# Shaping a nanobody against a cyanobacterial phosphatase

The target is 2-hydroxy-3-keto-5-methylthiopentenyl-1-phosphate phosphatase from Synechococcus elongatus. The site combines helices bearing nonpolar and charged side chains with loops rich in aspartate.

Target sequence: MADRTPAQAVFCDFDGTITTEDTFVRVLEAFAPEAWAAVCDDLFAFRISLRQSIRQVMATIPCDRLPEMQALVATYPVRSGFVELLDDLEARNIPFYVVSGGLRCLVEAVLHPWRSRLAGLYAAEVDLSGPTIQVYSDFESDQELVAKVQVLDKVGASQAIAIGDSITDVNLGMAADLVFARPHLADYLRDRGKQSLPWDSFHDVRQELQRRWSRH

Starting nanobody (VHH) sequence: QVQLVESGGGMVQPGGSLRLSCAASGFDFSSYVMSWVRRAPGKGPEWVSTISDRGSITSYADSVKGRFTISRDNAKNTLYLQMNSLKPEDTALYYCTAILLKDLLFGPPGLIYWGQGTQVTVSS

Predicted structure:
Amino acid sequence: MADRTPAQAVFCDFDGTITTEDTFVRVLEAFAPEAWAAVCDDLFAFRISLRQSIRQVMATIPCDRLPEMQALVATYPVRSGFVELLDDLEARNIPFYVVSGGLRCLVEAVLHPWRSRLAGLYAAEVDLSGPTIQVYSDFESDQELVAKVQVLDKVGASQAIAIGDSITDVNLGMAADLVFARPHLADYLRDRGKQSLPWDSFHDVRQELQRRWSRH
Amino acid sequence: QVQLVESGGGMVQPGGSLRLSCAASGFDFSSYVMSWVRRAPGKGPEWVSTISDRGSITSYADSVKGRFTISRDNAKNTLYLQMNSLKPEDTALYYCTAILLKDLLFGPPGLIYWGQGTQVTVSS
Repeated sequence: MADRTPAQAVFCDFDGTITTEDTFVRVLEAFAPEAWAAVCDDLFAFRISLRQSIRQVMATIPCDRLPEMQALVATYPVRSGFVELLDDLEARNIPFYVVSGGLRCLVEAVLHPWRSRLAGLYAAEVDLSGPTIQVYSDFESDQELVAKVQVLDKVGASQAIAIGDSITDVNLGMAADLVFARPHLADYLRDRGKQSLPWDSFHDVRQELQRRWSRH
Repeated sequence: QVQLVESGGGMVQPGGSLRLSCAASGFDFSSYVMSWVRRAPGKGPEWVSTISDRGSITSYADSVKGRFTISRDNAKNTLYLQMNSLKPEDTALYYCTAILLKDLLFGPPGLIYWGQGTQVTVSS
């Protein structure tokens, strides 16, 4: 991990952004189906409550299931243009950071082929010392399991570029200088007076960045 | 632009059937939890049914269990509600709604997208 302050840096969400699937949800469905269904019943009946319900669901999963969870998420493809974006950023010496509300061990299982090409990977952690999986994060805030803006602040780039899809990316997007947002995130940012750039695949991100780099 | 467009409403006799559709565009349909919500004359909104992003989990209000079936076709970006054994109390404006699954998991109200609604009238 670099100690230097870069001129530009990219901070990119994982689930729903690098992957087209929410791989964390697929794990909950496969490995804790009853606990997951109970949380979904409460959520679906508009009994909105429990951000912490994910910790409750994970705590029902024995620690020895973790390798199977990693094997599952490793089967999910990355979004079109991801590798090409990494190529474009490397050619310009722009570091790429992954910032995820999911579990590091699961994110790394998907991104293993490209891990050395990432300047950093920040995600929630697991404590496996007991019988079941316990989740924690060094970047937790009152509202977020992983407060992605803390990562942006730690890196301290002159221009921060955020790429995201959901409410988990709002604080990162408000803090970044440039934000690529899928429609749901774009709506949240617009409601807060923040402009964002639309994107569907990483090729859209690449085209816009190349346009901006060409302008001087 | 997010759009949800319901269709398939109409007038039907008690005991009849209707199939509602909701065509979605402007967002990644397969990442969203989809619901039907209805509003009867003179009443507030009533949740009818919800289906998970992959369709693996469905949930129903007690008043419609066994009579209504929610389904989705993610390849066609379309949500459905098959309504059988219709009763006069099912008369309402039926709305399609969408919320990103990740937003549901983080608690307080995320943005919910709503359609314009389709009218279902059950009468003799």

All structures and binding effects described here are computed predictions, not measurements. Numbering is sequential along each chain and follows no antibody scheme. Swaps are always in the binder, and each mutant is compared with the parent sequence, the best design up to that point.

## Across the binder's three CDR loops

Problem: Binder Gly26, in CDR1, only grazes target Pro183. What does G26M do?

Solution: The swap is predicted to be neutral and is not kept. Methionine finds no lasting partner, which suggests a peripheral position, and binder Tyr32 stops resting on target His184.

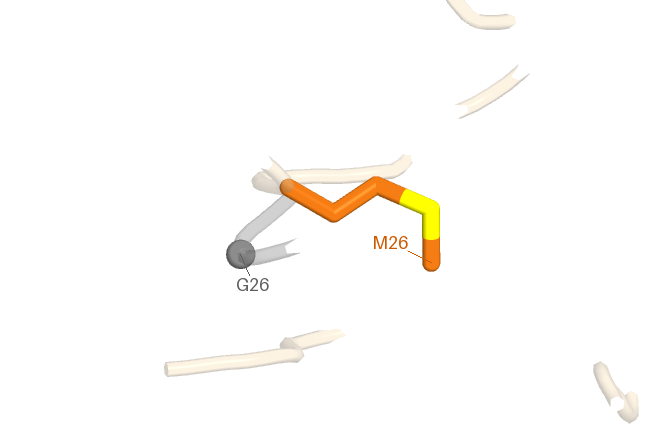
G26M is shown with the old residue gray and the new one orange; target residues, blue in other close-ups, are too distant to be drawn. Each close-up shows one of several predicted models, with close polar atoms joined by dashes; some don't hold up in repeat predictions, and the text doesn't count them.

Problem: Binder Ser59 lies against target Phe44, while binder Gly107 has no regular partner. Binder Asp103 and Leu111 hydrogen-bond to target His184 and Tyr188, the leucine through its backbone. How does S59Y+D103L+G107T+L111V fare?

Solution: It underperforms in silico and cannot be placed reliably on the target. Leucine cannot reproduce the aspartate's hydrogen bonds, a plausible cause that this mutant does not isolate.

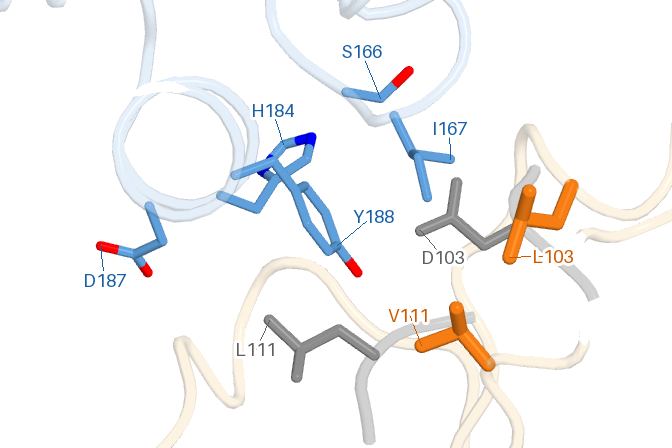
D103L and L111V are shown with target Ile167, His184 and Tyr188.

Problem: Binder Arg54 forms a salt bridge with target Glu21, binder Leu105 meets target Trp36, and binder Leu111 and Tyr113 cover target His184 and Asp187. What follows from R54N+L105E+L111V+Y113V?

Solution: Predicted affinity falls sharply, and the binding geometry becomes uncertain. A charge in nonpolar surroundings, together with shorter side chains near target His184, may be responsible.

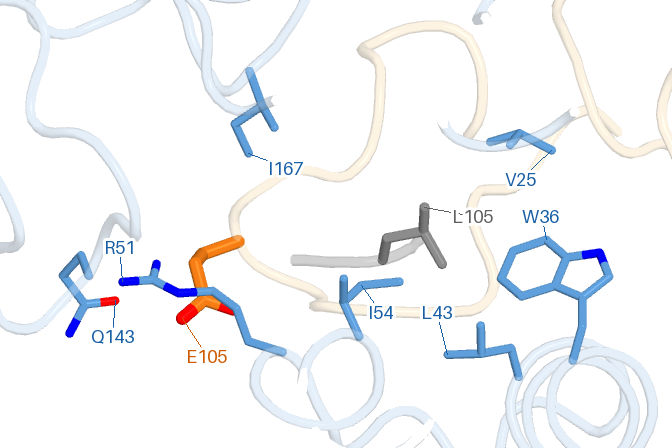
L105E is laid onto the earlier pose, near target Trp36, Leu43 and Ile54.

Problem: Binder Asp28 and Asp53 pair with target Arg182 and Arg26, respectively. Binder Tyr32 hydrogen-bonds to target His184, and binder Ile51 has no consistent contact. What about D28A+Y32E+I51L+D53G?

Solution: This mutant is expected to be a much weaker binder. No dependable pose emerges. Removing acidic partners for the target's arginines could contribute, as could losing the tyrosine.

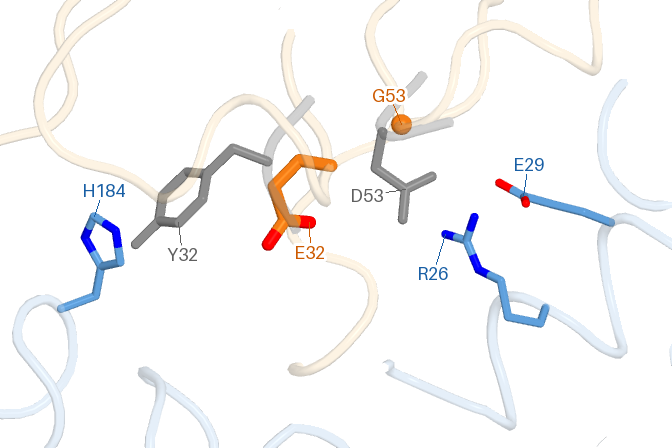
D53G and Y32E appear with target Arg26, Glu29 and His184.

Problem: Binder Arg54 pairs with target Glu21 but also lies against the positive target Arg26. What does R54G do alone?

Solution: Predicted affinity hardly moves, and the parent sequence stays. Glycine makes no stable contact, so the lost attraction and the relieved repulsion may roughly cancel.

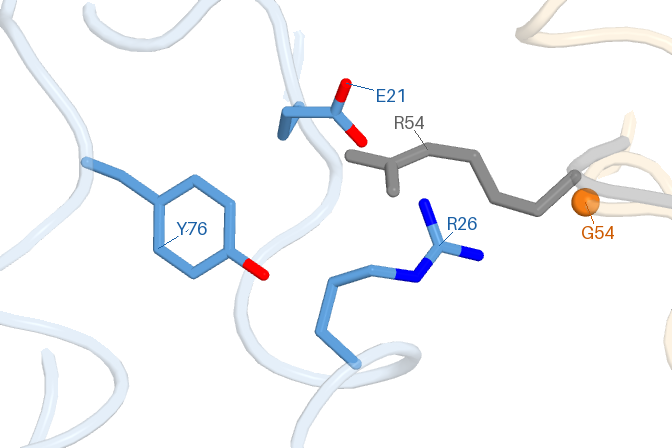
R54G is shown near target Glu21, Arg26 and Tyr76.

## CDR3 and the target's acidic pocket

Problem: Binder Lys102 forms salt bridges with target Asp13 and Asp165 and hydrogen-bonds to the backbone of target Asp15. Binder Asp53, Leu101 and Phe106 meet target Arg26, Val25 and Thr168, respectively. How does D53S+L101V+K102Y+F106L compare?

Solution: It is predicted to impair binding severely, leaving no trustworthy model of the complex. Tyrosine lacks the positive charge that suits clustered aspartates, making K102Y a suspect, though the other swaps may contribute.

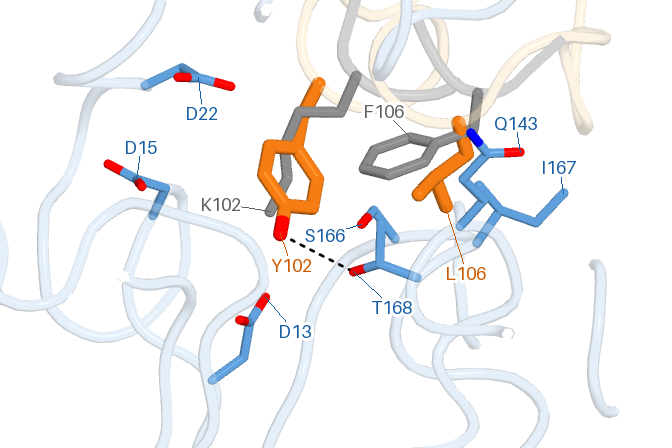
K102Y and F106L appear with target Asp13, Asp15 and Thr168.

Problem: Binder Ile112, late in CDR3, just brushes target Phe46. What happens with I112A?

Solution: Predicted affinity rises greatly, and this mutant becomes the parent sequence. Alanine only skims target His184. Elsewhere, binder Ser59 gains a hydrogen bond to target Asp41 and binder Leu111 reaches target Ile167, while some contacts with target His184 disappear. The contacts alone do not explain so large a gain; a smaller side chain may let the loop settle better.

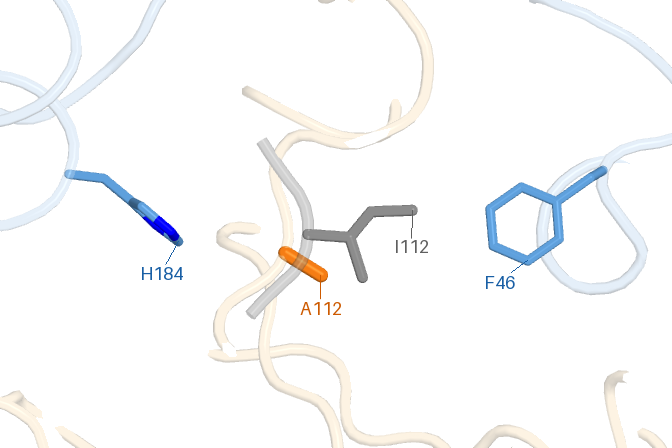
I112A is shown with target Phe46 and His184.

Problem: Binder Leu100 touches target Ser166, and binder Lys102 occupies the acidic pocket. Binder Phe106 now meets target Arg51, Ile54 and Thr168, while binder Leu111 rests on target Ile167 and Tyr188. What does L100S+K102Y+F106L+L111F bring?

Solution: The combination is predicted to be strongly deleterious, and its placement is unresolved. Losing the lysine's charge is again a likely factor, perhaps compounded by altered packing.

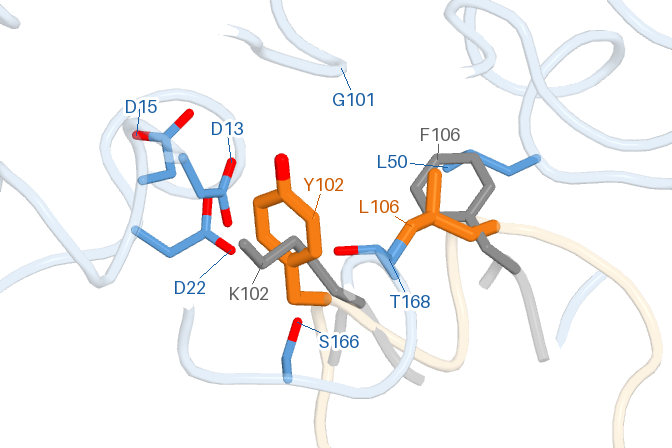
K102Y and F106L are drawn with target Asp13, Asp15, Leu50 and Thr168.

## CDR3 and the target's nonpolar surfaces

Problem: Binder Leu104 sits on target Leu43 and Phe44, and binder Leu111 on target Ile167 and Tyr188. Binder Pro109 and Gly110 lack persistent contacts. Does L104I+P109D+G110E+L111F change the prediction?

Solution: It performs about the same in silico and is set aside. Ile104 keeps its position's partners and adds target Phe46, while the new acids and Phe111 make little or no contact. Gains and losses may balance.

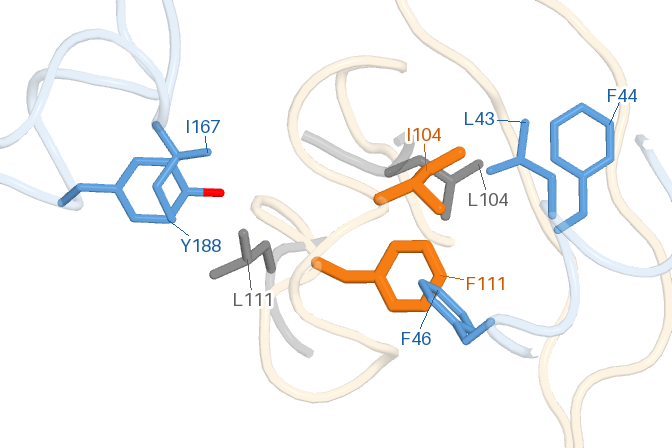
L111F and L104I appear with target Leu43, Phe44, Phe46 and Tyr188.

Problem: Binder Asp28 now only grazes target Thr20 and Arg182. Binder Leu100 meets target Ser166, binder Lys102 holds the pocket's aspartates, and binder Leu105 nestles against target Trp36, Leu43 and Ile54. Where does D28S+L100N+K102Y+L105P land?

Solution: It underperforms badly in silico, with no reliable docking arrangement. The recurring K102Y points toward the lost salt bridges, although proline could also distort the loop.

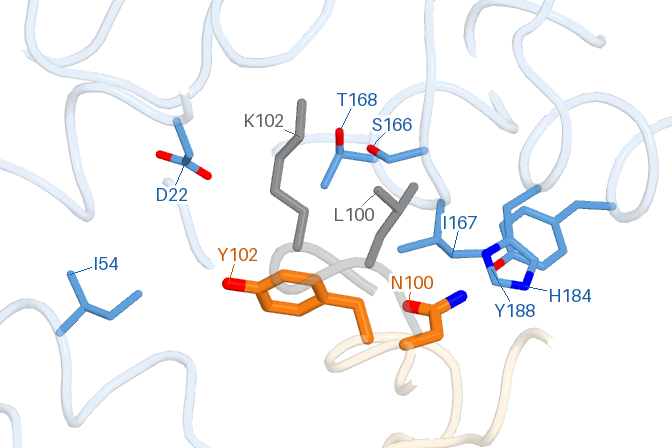
K102Y and L100N are overlaid on the earlier pose, with target Asp22, Ser166 and His184.

Problem: Binder Leu101 leans on target Val25. What is the effect of L101I?

Solution: Predicted binding is essentially unchanged, so leucine stays. Isoleucine touches the same valine, suggesting that a similar nonpolar volume serves equally well.

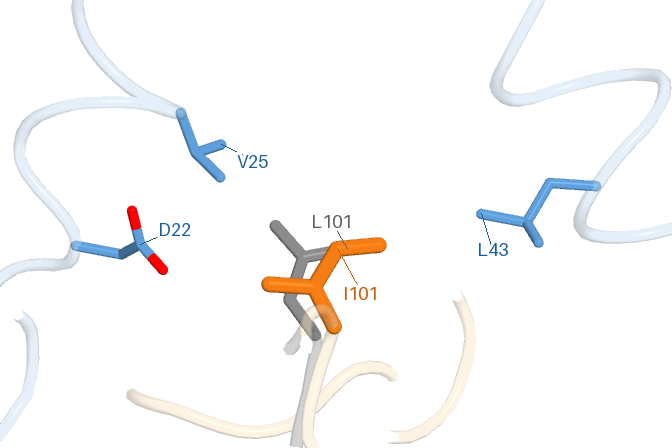
L101I is shown beside target Asp22, Val25 and Leu43.

Problem: Binder Leu105 contacts target Trp36, Leu43 and Ile54. What happens when L105G removes its side chain?

Solution: The swap is predicted to be neutral and is not carried forward. Glycine makes only glancing contacts, but binder Lys102, Leu104 and Phe106 gain target Leu50, Phe46 and Ile167, respectively. These neighbours may compensate.

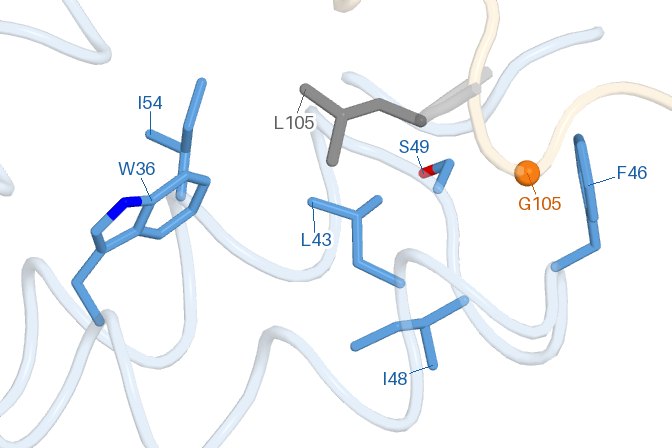
L105G appears with target Trp36, Leu43, Phe46 and Ile54.

Problem: Binder Gly26 brushes target Pro183, binder Thr50 lies on target Phe44, and binder Arg54 pairs with target Glu21. Binder Phe106 fits against target Arg51, Ile54 and Thr168. How does G26R+T50E+R54S+F106T fare?

Solution: Predicted affinity drops steeply, and the pose is too uncertain to read. Positions 26 and 54 tolerate other single swaps, so suspicion falls on the charge beside target Phe44 and the ring lost from binder position 106.

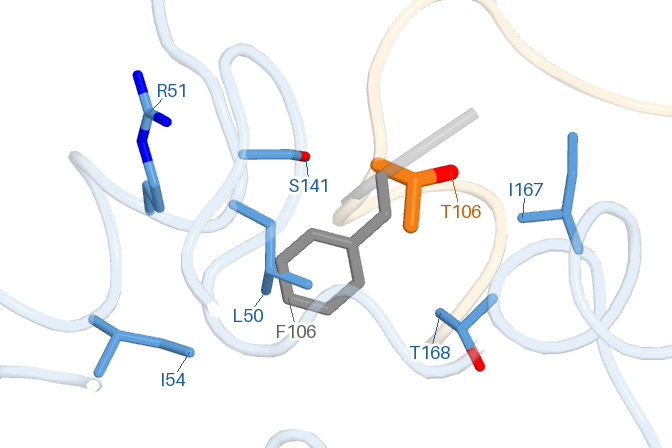
F106T is drawn with target Arg51, Ile54, Ile167 and Thr168.

## Around target Asp165, His184 and Tyr188

Problem: Binder Leu100 touches target Ser166, while binder Pro108 and Pro109 have no settled partners. Binder Leu111 meets target Ile167 and Tyr188, and its backbone hydrogen-bonds to target His184. What comes of L100R+P108Y+P109E+L111F?

Solution: This mutant is expected to be a much stronger binder and becomes the parent sequence. The pose shifts. Binder Arg100 forms a salt bridge with target Asp165, binder Tyr108 rests on target Phe46, and binder Glu109 hydrogen-bonds to target Tyr188, while binder Phe111 makes only faint contact. Charge pairing and aromatic packing plausibly help, but no single swap can take the credit.

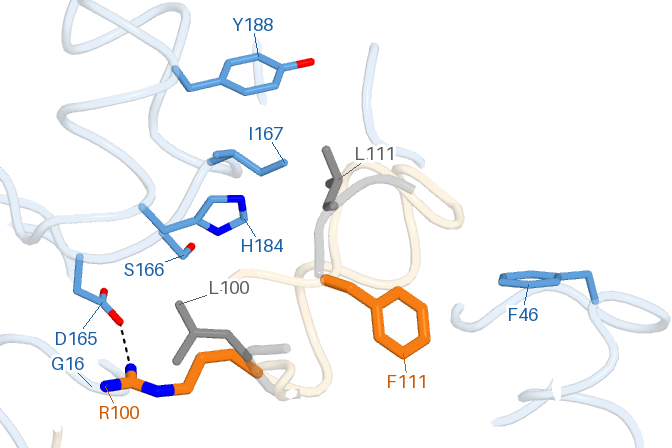
L100R and L111F are shown with target Phe46, Asp165, His184 and Tyr188.

Problem: Binder Ala112 now sits against target His184. What does A112R do?

Solution: It is predicted to impair binding, so alanine stays. Arginine adds a salt bridge to target Asp191 and contact with target Tyr188, but binder Asp103 loses its hydrogen bond to target Ser166. As with isoleucine, bulk here may disturb how the loop sits.

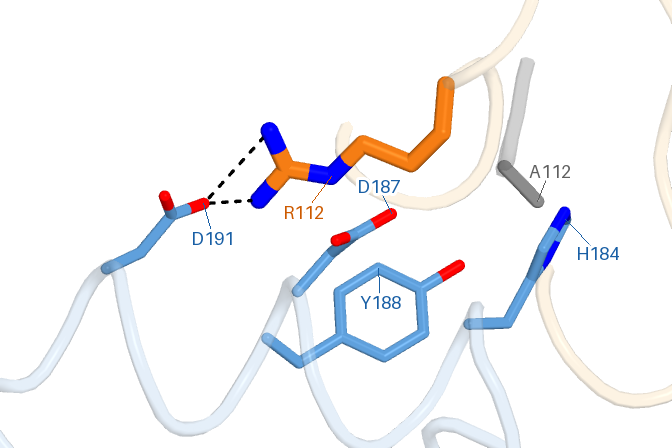
A112R appears beside target His184, Tyr188 and Asp191.

## CDR2 and CDR3 along the target's helices

Problem: Binder Ser52 skims target Glu29, and binder Ile57 meets target Trp36 and Ala37. Binder Leu104 covers target Leu43, Phe44 and Phe46, while binder Glu109 hydrogen-bonds to target Tyr188. How does S52D+I57L+L104I+E109D compare?

Solution: Predicted affinity falls, and the swaps are dropped. The nonpolar replacements keep their positions' partners, but binder Asp52 sits near the negative target Glu29. Binder Asp109 trades the bond to target Tyr188 for a backbone bond to target His184. Charge repulsion is a plausible but unisolated cause.

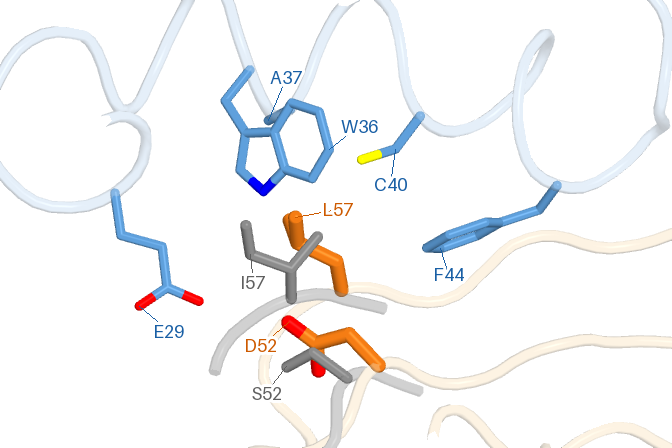
I57L and S52D are drawn with target Glu29, Trp36, Ala37 and Cys40.

Problem: Binder Gly110 lightly touches target Ile167 and His184. What follows from G110W?

Solution: The mutant underperforms in silico and is not kept. Tryptophan merely grazes target Tyr188, while binder Asp103 loses its hydrogen bond to target Ser166 and binder Phe106 leaves target Leu145. Glutamate here is tolerated in an earlier combination, so the large ring may be the difficulty.

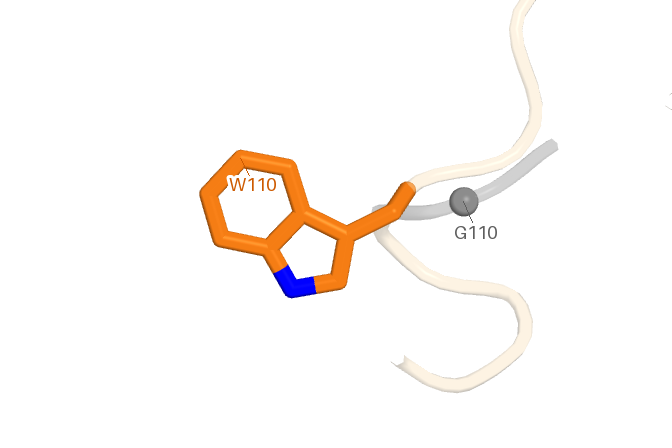
G110W is shown with the old binder laid onto the new pose and no target residue near enough to draw.

Problem: Binder Leu101 now lies among target Val25, Trp36 and Leu50. What is the result of L101G?

Solution: The swap is predicted to be highly deleterious, and the parent sequence stands. Glycine scarcely reaches target Asp22 and Val25, and binder Val33 and Thr50 lose target Phe44. Given the earlier tolerance of isoleucine, nonpolar bulk here probably steadies the wider interface.

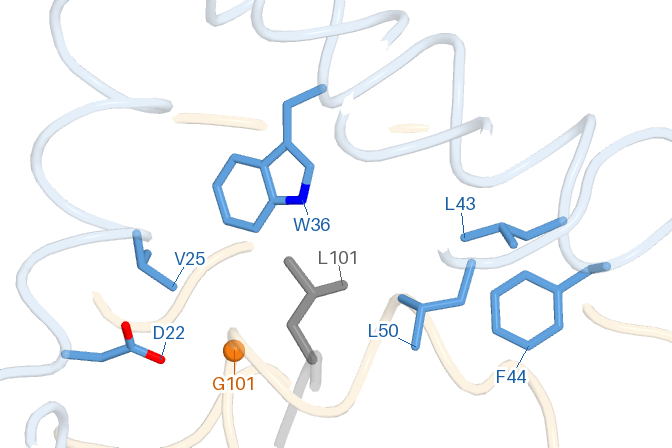
L101G appears with target Val25, Trp36, Phe44 and Leu50.

## The whole interface

The best design carries L100R+P108Y+P109E+L111F+I112A. It far outperforms the starting nanobody in silico, with a confidently modelled interface.

Final sequence: QVQLVESGGGMVQPGGSLRLSCAASGFDFSSYVMSWVRRAPGKGPEWVSTISDRGSITSYADSVKGRFTISRDNAKNTLYLQMNSLKPEDTALYYCTAIRLKDLLFGYEGFAYWGQGTQVTVSS

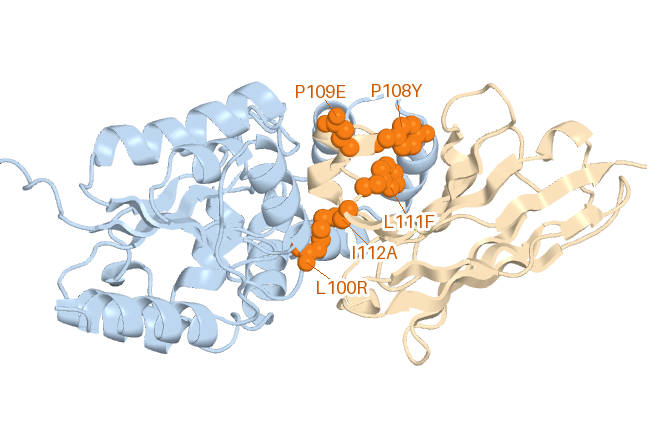
The final complex shows the target in pale blue and the binder in pale orange, with side chains that differ from the start as orange spheres.

What does this target want? The predictions favor positive side chains at binder positions 100 and 102, both facing target Asp165, with the lysine also reaching target Asp13. They favor hydrogen-bond acceptors at binder positions 103 and 109, and aromatic rings at 106 and 108, against target Ile167 and Phe46, respectively. All these preferences are inferred from contacts and combined swaps.

Single swaps give firmer support to a bulky aliphatic residue at binder position 101 and a small one at 112. In the model, binder Val33, Trp47, Thr50 and Leu104 also provide an uncharged surface around target Phe44. Binder positions 26, 54 and 105 each tolerate a drastic single swap in earlier parent sequences.

The predictions disfavor glycine at binder position 101 and large side chains at 110 or 112. More tentatively, they argue against tyrosine at 102 and against new acids beside target Phe44 or Glu29.